Variants of a minibinder against a colicin transporter

The starting design is a helical, 64-residue minibinder that lays its first helix along a colicin transporter from Micrococcales, with support from its third helix. All structures and binding outcomes here are computed predictions, not measurements.

Target sequence: MITSTSTARRRTRSSHQGERGDLHAVAPVPRTVVDLLARSDAELGAAELATDPAERFVHGHLAALRAGAALLEVTGRPVRRPMPRTVWDMVSAVAPELSAWAGFFAAGAPTRAAVESGRDADVDETRADRTVAAAEDFQDAVRALVLPPHEHTLDLEAS

Starting design: MSEKDLFRKFMRLYARLSKAKYGGAPREEQEEAARALREFLEEYAGDLAPDSQPPVRSAREFLR

Folding the sequences together gives this model.
């Protein structure tokens, strides 16, 4: 019976008591975000163990991709048209302060695709190591945006 | 500074300017970030690897 005074689409399914009893400040980080950041960490670990620089490059690039996906799970994807087509375009749209990294990884995406499809792109040690370093820094920047400061610190320890 | 250290510094200076500009920081802060990046590129752009040169070109356009 709060019908005509309620929002049209929300005839109060009565489960919307969250305004007072739903303290968002205590809600945990979504499991999907935790899982994506853990996969990002696993890719960085694999990069550290890879002796082939092309493999190391791919793991570094994938680590960044997983971190970007974690950001998008928190921020949502851009809702305006035209829709960005890549994770990197979406990251730049939702978090412009990360656009330098997004541009760097976007420029590396064709090389990663070539390596993954079995066509060897000539990836030397220094390029692989730069990519891994950029992925580490990008993941740190994403964690700073998506995790509370306290959990951000604890996540470094849990990794 | 090692090549990796130069690359990391470049990316952080570029990100600082992007954050200042897109975040609407005061003009003085934007100008400081731009100056820091410009000075870095004047001294070290030639020491950055070939795969960093596309981002360097983008940074130079951003500085105009």
């Amino acid at each position: 019976m709060i019908t005509s005074t309620s929002t049209a689409r929300r005839r109060t399914r009565s489960s919307h008591q969250g305004e007072r009893g739903d303290l968002h400040a205590v809600a945990p980080v979504p499991r999907t975000v935790v899982d994506l950041l853990a996969r990002s960490d696993a890719e960085l670990g694999a990069a550290e163990l890879a002796t082939d620089p092309a493999e190391r490059f791919v793991h570094g690039h994938l680590a960044a991709l997983r971190a970007g996906a974690a950001l998008l799970e928190v921020t949502g994807r851009p809702v305006r048209r035209p829709m960005p087509r890549t994770v990197w375009d979406m990251v730049s749209a939702v978090a412009p302060e990360l656009s330098a990294w997004a541009g760097f990884f976007a420029a590396g995406a064709p090389t990663r695709a070539a390596v993954e499809s079995g066509r060897d792109a000539d990836v030397d040690e220094t390029r692989a190591d730069r990519t891994v370093a950029a992925a580490e820094d990008f993941q740190d920047a994403v964690r700073a945006l998506v995790l509370p400061p306290h959990e951000h610190t604890l996540d470094l320890e849990a990794s | 500074m090692s090549e990796k250290d130069l690359f990391r510094k470049f990316m952080r200076l570029y990100a600082r300017l992007s954050k200042a500009k897109y975040g609407g920081a005061p003009r003085e802060e934007q100008e400081e970030a731009a100056r820091a990046l410009r000075e870095f590129l004047e001294e070290y752009a030639g020491d950055l690897a070939p795969d960093s040169q596309p981002p360097v070109r983008s940074a130079r356009e951003f500085l105009r």

The binder's F7, M11, Y14, A15 and P55 cover a nonpolar patch around the target's A100, W101 and F104. Binder R8 forms salt bridges with target E136 and D137, and R12 also pairs with D137. Binder E3 and D51 pair with target R130, and D51 with R127 too. Farther along, binder K19 and Y22 rest against a target loop at E97 and P96, respectively. All edits are to the binder, and each trial builds on the best design so far, called the baseline.

Is A15->V harmful or helpful? Neither, apparently: predicted binding is about the same. Valine touches target W101 as alanine does, and its extra methyl groups find no new partner.

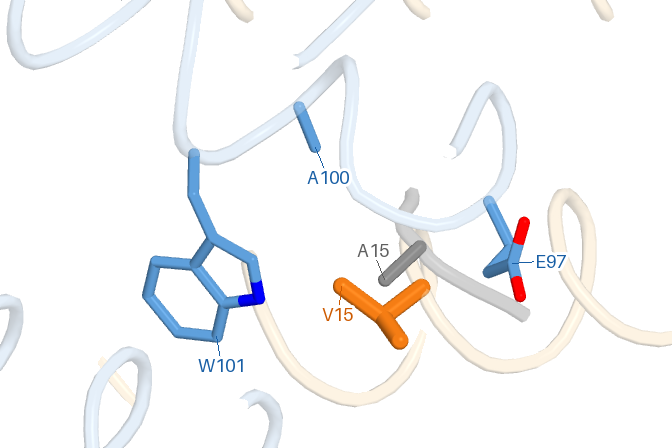
A15->V beside target E97, A100 and W101, with the old side chain gray, the new one orange and target residues blue. Here and below, any dashes link polar atoms that lie close in one sampled model; some don't hold up in repeat predictions, and the text doesn't count them.

Does R8->E/Y14->L leave binding better or worse than the baseline? Far worse, in the prediction. The binder can no longer be placed reliably. Glutamate probably repels target E136 and D137, the former partners of R8, but replacing the Y14 ring against target A100 may also contribute.

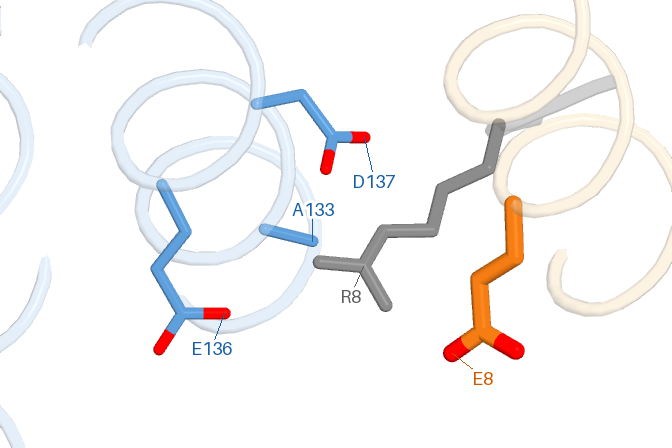
R8->E with target A133, E136 and D137.

Is the effect of S18->E on affinity enhancing, neutral or detrimental? Strongly enhancing, as modelled, and this variant becomes the baseline. In the first helix, serine only grazes target P96 and S99. Glutamate lies against target E97, S99 and A100 and hydrogen-bonds to the A100 backbone. Backbone NH groups are often exposed where a helix begins, which may explain why a carboxylate suits this spot.

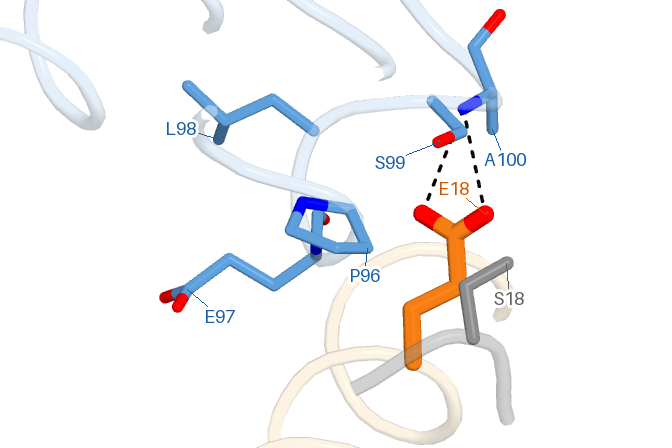
S18->E with target residues P96 through A100.

Would you expect A15->I to destabilise the complex? Yes, it is predicted to be less stable. Isoleucine keeps the contact with target W101 and adds L98 and A100, but its branched shape may fit awkwardly. More contact need not mean a better fit.

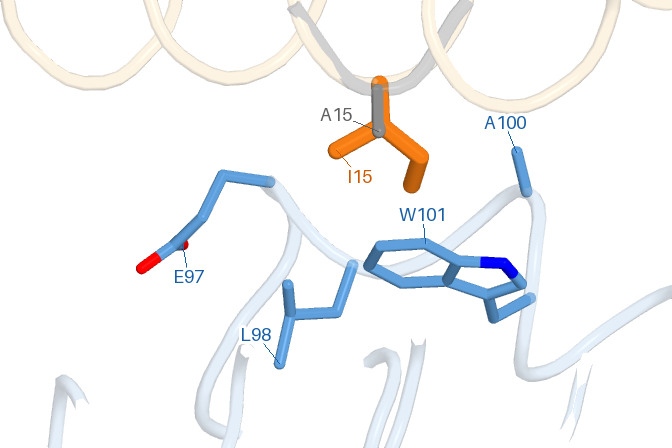
A15->I with target E97, L98, A100 and W101.

Does R12->E damage binding? It does; predicted binding suffers badly. Arginine forms a salt bridge with target D137, while the glutamate variant has no dependable bound arrangement. Turning an attraction into a repulsion is the likely cause.

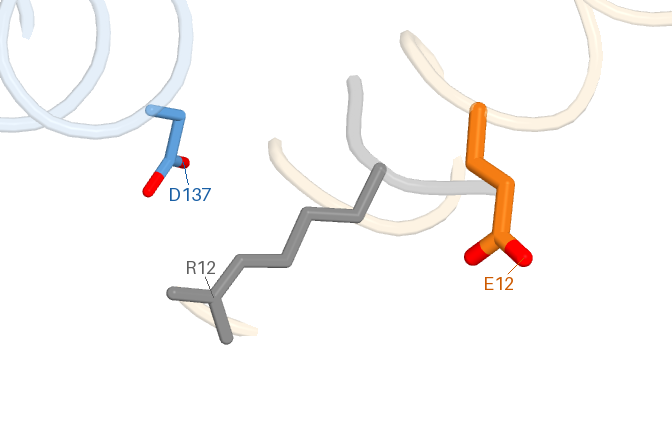
R12->E with target D137.

Is A15->L/S52->G harmful or helpful? Very harmful, according to the prediction. In the baseline, A15 touches target W101, and S52 in the third helix hydrogen-bonds to target R130. The variant's placement is too uncertain to show new contacts, and this trial alone cannot separate the edits.

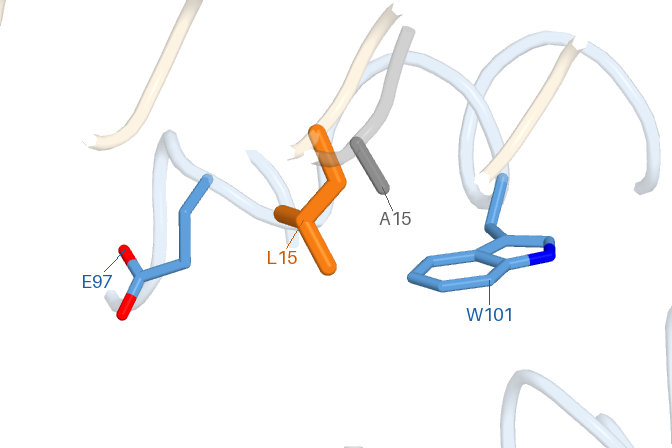
A15->L with target E97 and W101.

Is binding better or worse after E3->Q/Y22->R? Much worse, as computed. Neutral glutamine gives up the salt bridge to target R130, while arginine still meets target P96 as tyrosine does. Binder E18 also loses its hold on target A100, and binder S52 its hydrogen bond to R130. Either edit could be responsible.

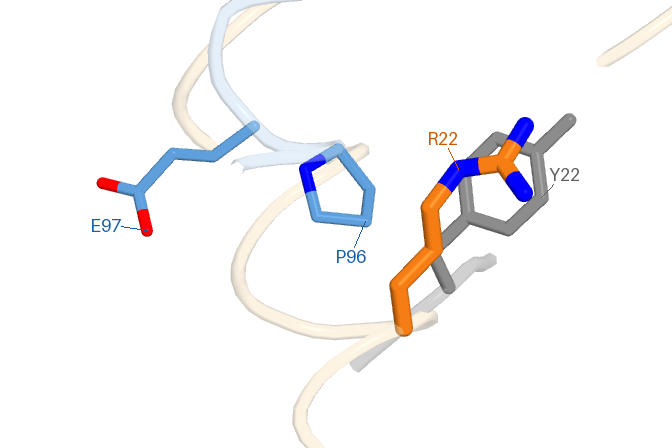
Y22->R with target P96 and E97.

How would you classify P55->S: enhancing, neutral or detrimental? Enhancing for predicted affinity, so the edit joins the baseline. By this stage, the third-helix proline has no stable contact with the target. Serine merely brushes target F104, and binder S52 loses its hydrogen bond to target R130, so the contacts do not explain the gain.

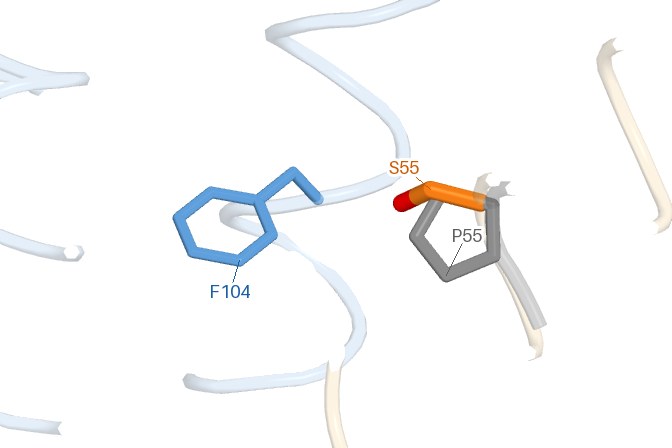
P55->S with target F104.

Would you expect A15->L alone to destabilise the complex? Yes, the predicted loss is large. Alanine sits against target W101, whereas with leucine no convincing binding position emerges. Leucine may crowd this site, and it could be enough to account for the earlier result with S52->G.

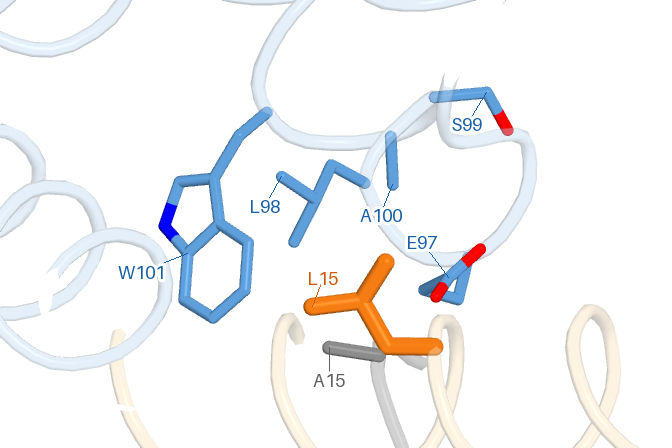
A15->L with target residues E97 through W101.

Does A15->R hurt binding? It does; modelled binding falls sharply. Arginine stays against target W101 and gains a salt bridge with E97, but binder R8 loses close packing with target D137, as does binder E18 with target S99. Fitting a long, charged side chain into this largely nonpolar site may cost more than the bridge repays.

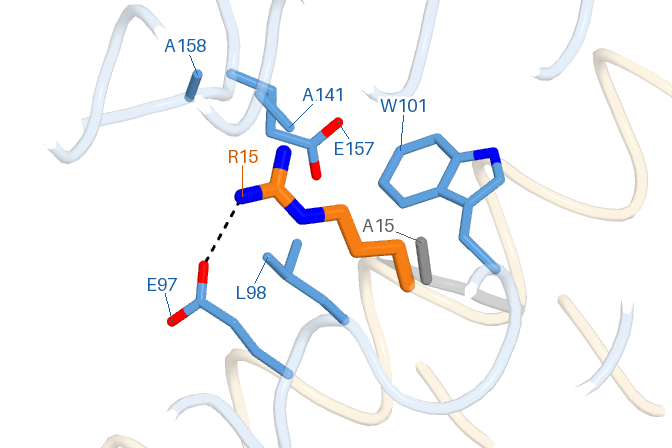
A15->R with target E97, L98, W101, A141, E157 and A158.

Does K4->G harm or help? Neither, apparently, since computed binding stays about level. Lysine lies against target D129 and A133, and glycine keeps neither contact. Binder K19 also parts from target E97, suggesting that these peripheral contacts contribute little.

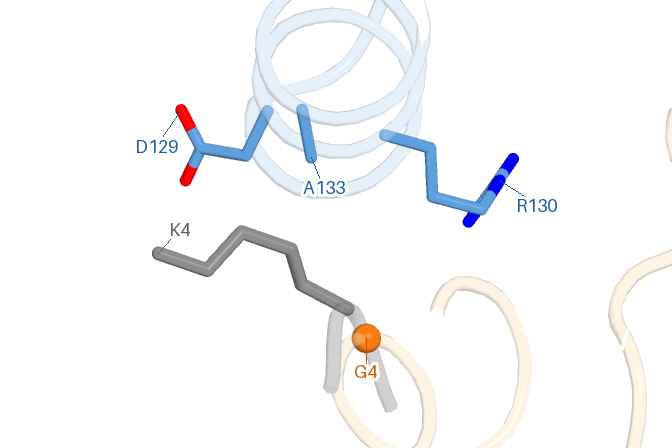
K4->G with target D129, R130 and A133.

Does E3->W/D51->E bind better or worse than the baseline? Far worse, by prediction. Tryptophan touches target R130 and A133 but cannot keep the salt bridge to R130. Binder E51 retains the bridges to target R127 and R130 and reaches F104. The whole binder shifts, and its F7 loses contact with R130. The lost charge is a plausible cause, though neither edit is tested alone.

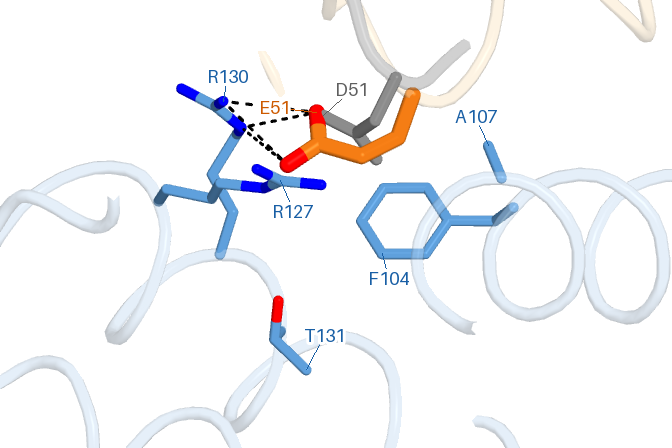
D51->E with target F104, A107, R127, R130 and T131, the old binder overlaid on the new pose.

Is K19->R enhancing, neutral or detrimental? Neutral, as far as predicted affinity goes. Lysine rests against target E97, while arginine keeps the charge but only skims that residue. Binder S52 regains its hydrogen bond to target R130, with no evident net benefit.

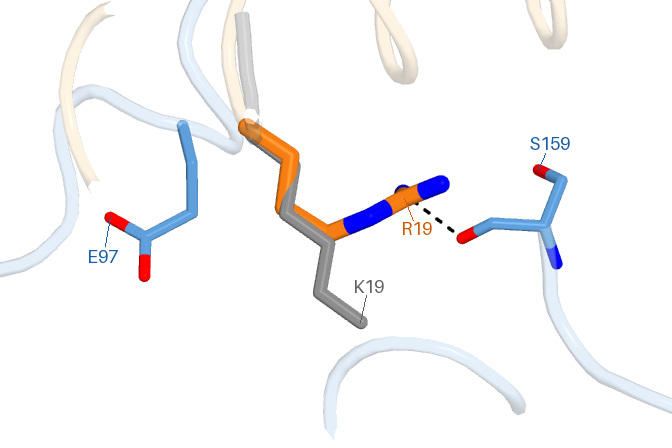
K19->R with target E97 and S159.

Would you expect E18->Q/K19->A to make the complex less stable? Yes, the modelled complex is destabilised. Glutamine still hydrogen-bonds to target S99 and the A100 backbone, but loses glutamate's bond to the S99 backbone and its snug fit against both residues. Alanine hardly reaches target E97. Because that contact fades harmlessly in other trials, the lost carboxylate is the likelier cause, although this is not isolated.

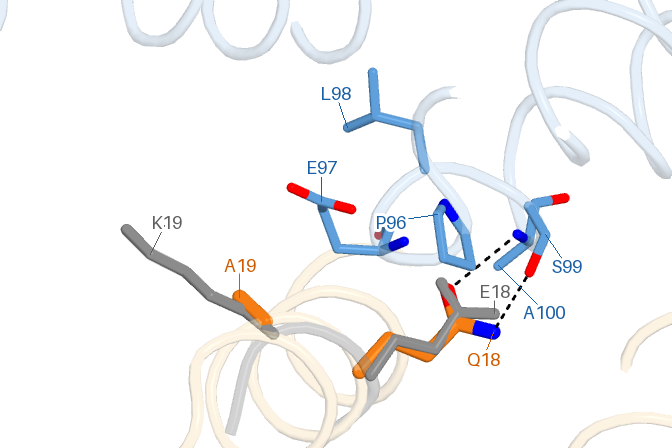
E18->Q/K19->A with target residues P96 through A100.

Does E3->D/A15->Y damage binding? It doesn't; predicted binding improves, and both edits enter the baseline. Aspartate preserves the salt bridge to target R130 and also touches T126. Where alanine meets only target W101, tyrosine adds E97, L98, A141 and L156. Its flat ring may fit where isoleucine, leucine and arginine fit poorly, but the credit belongs to the pair of edits.

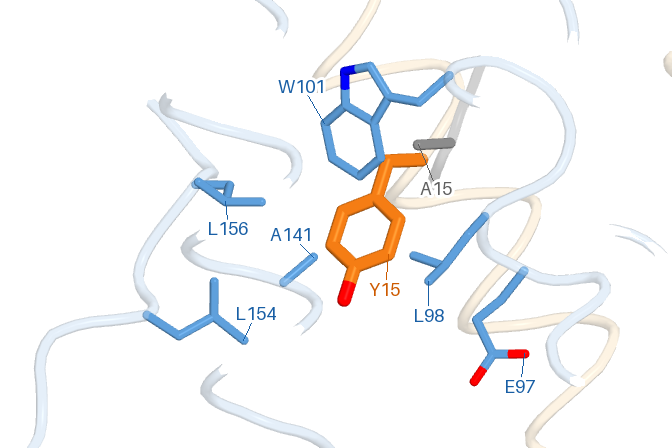
A15->Y with target E97, L98, W101, A141, L154 and L156.

Is D3->E/E18->D harmful or helpful? Apparently harmful, with a large predicted drop. Binder E3 keeps the bridge to target R130 but no longer nestles against it or T126. Binder D18 still touches target E97 but loses A100, including the backbone hydrogen bond. Since E3 serves in earlier baselines, the shorter reach at position 18 is the stronger suspect.

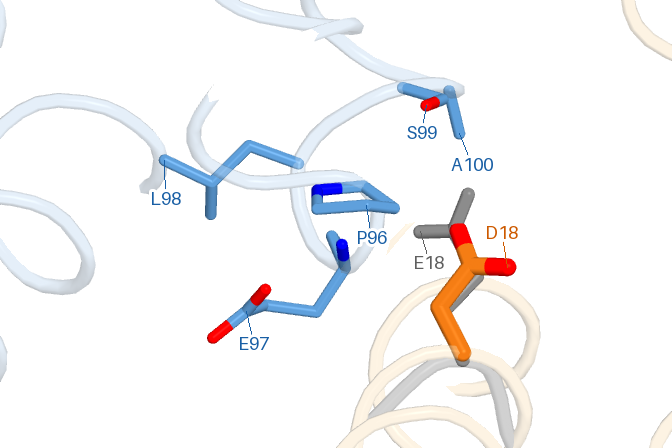
E18->D with target residues P96 through A100.

The best design overall carries E3->D/A15->Y/S18->E/P55->S. It is predicted to bind far better than the start, and its interface is modelled with confidence.

Final design: MSDKDLFRKFMRLYYRLEKAKYGGAPREEQEEAARALREFLEEYAGDLAPDSQPSVRSAREFLR

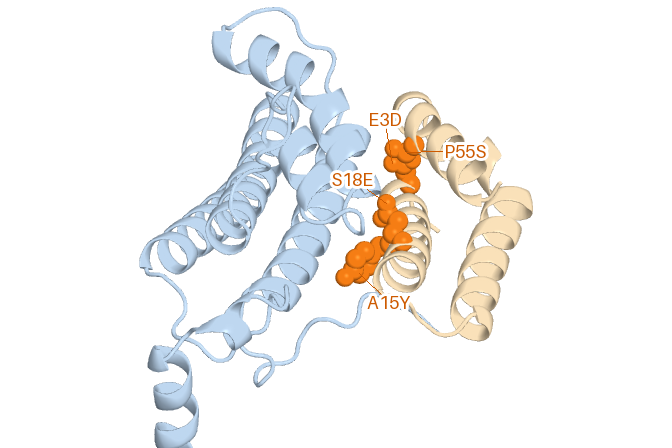
The whole final complex, with the target pale blue, the binder pale orange and side chains that differ from the start as orange spheres.

The predictions favor a binder that matches this target's charges: arginines at binder positions 8 and 12 facing the target's E136 and D137 patch, and acidic side chains at 3 and 51 facing its R127 and R130 patch. Binder F7, M11 and Y14 cover the nonpolar surface, though none is varied alone. Glutamate is preferred at position 18, probably for both its charge and its reach to the target's A100 backbone. Position 15 tolerates alanine or valine and does best with tyrosine, tested alongside D3. Serine is favored over proline at 55, while positions 4 and 19 look permissive. The changes to avoid are reversing or removing the paired charges, shortening or neutralising E18, and putting isoleucine, leucine or arginine at position 15.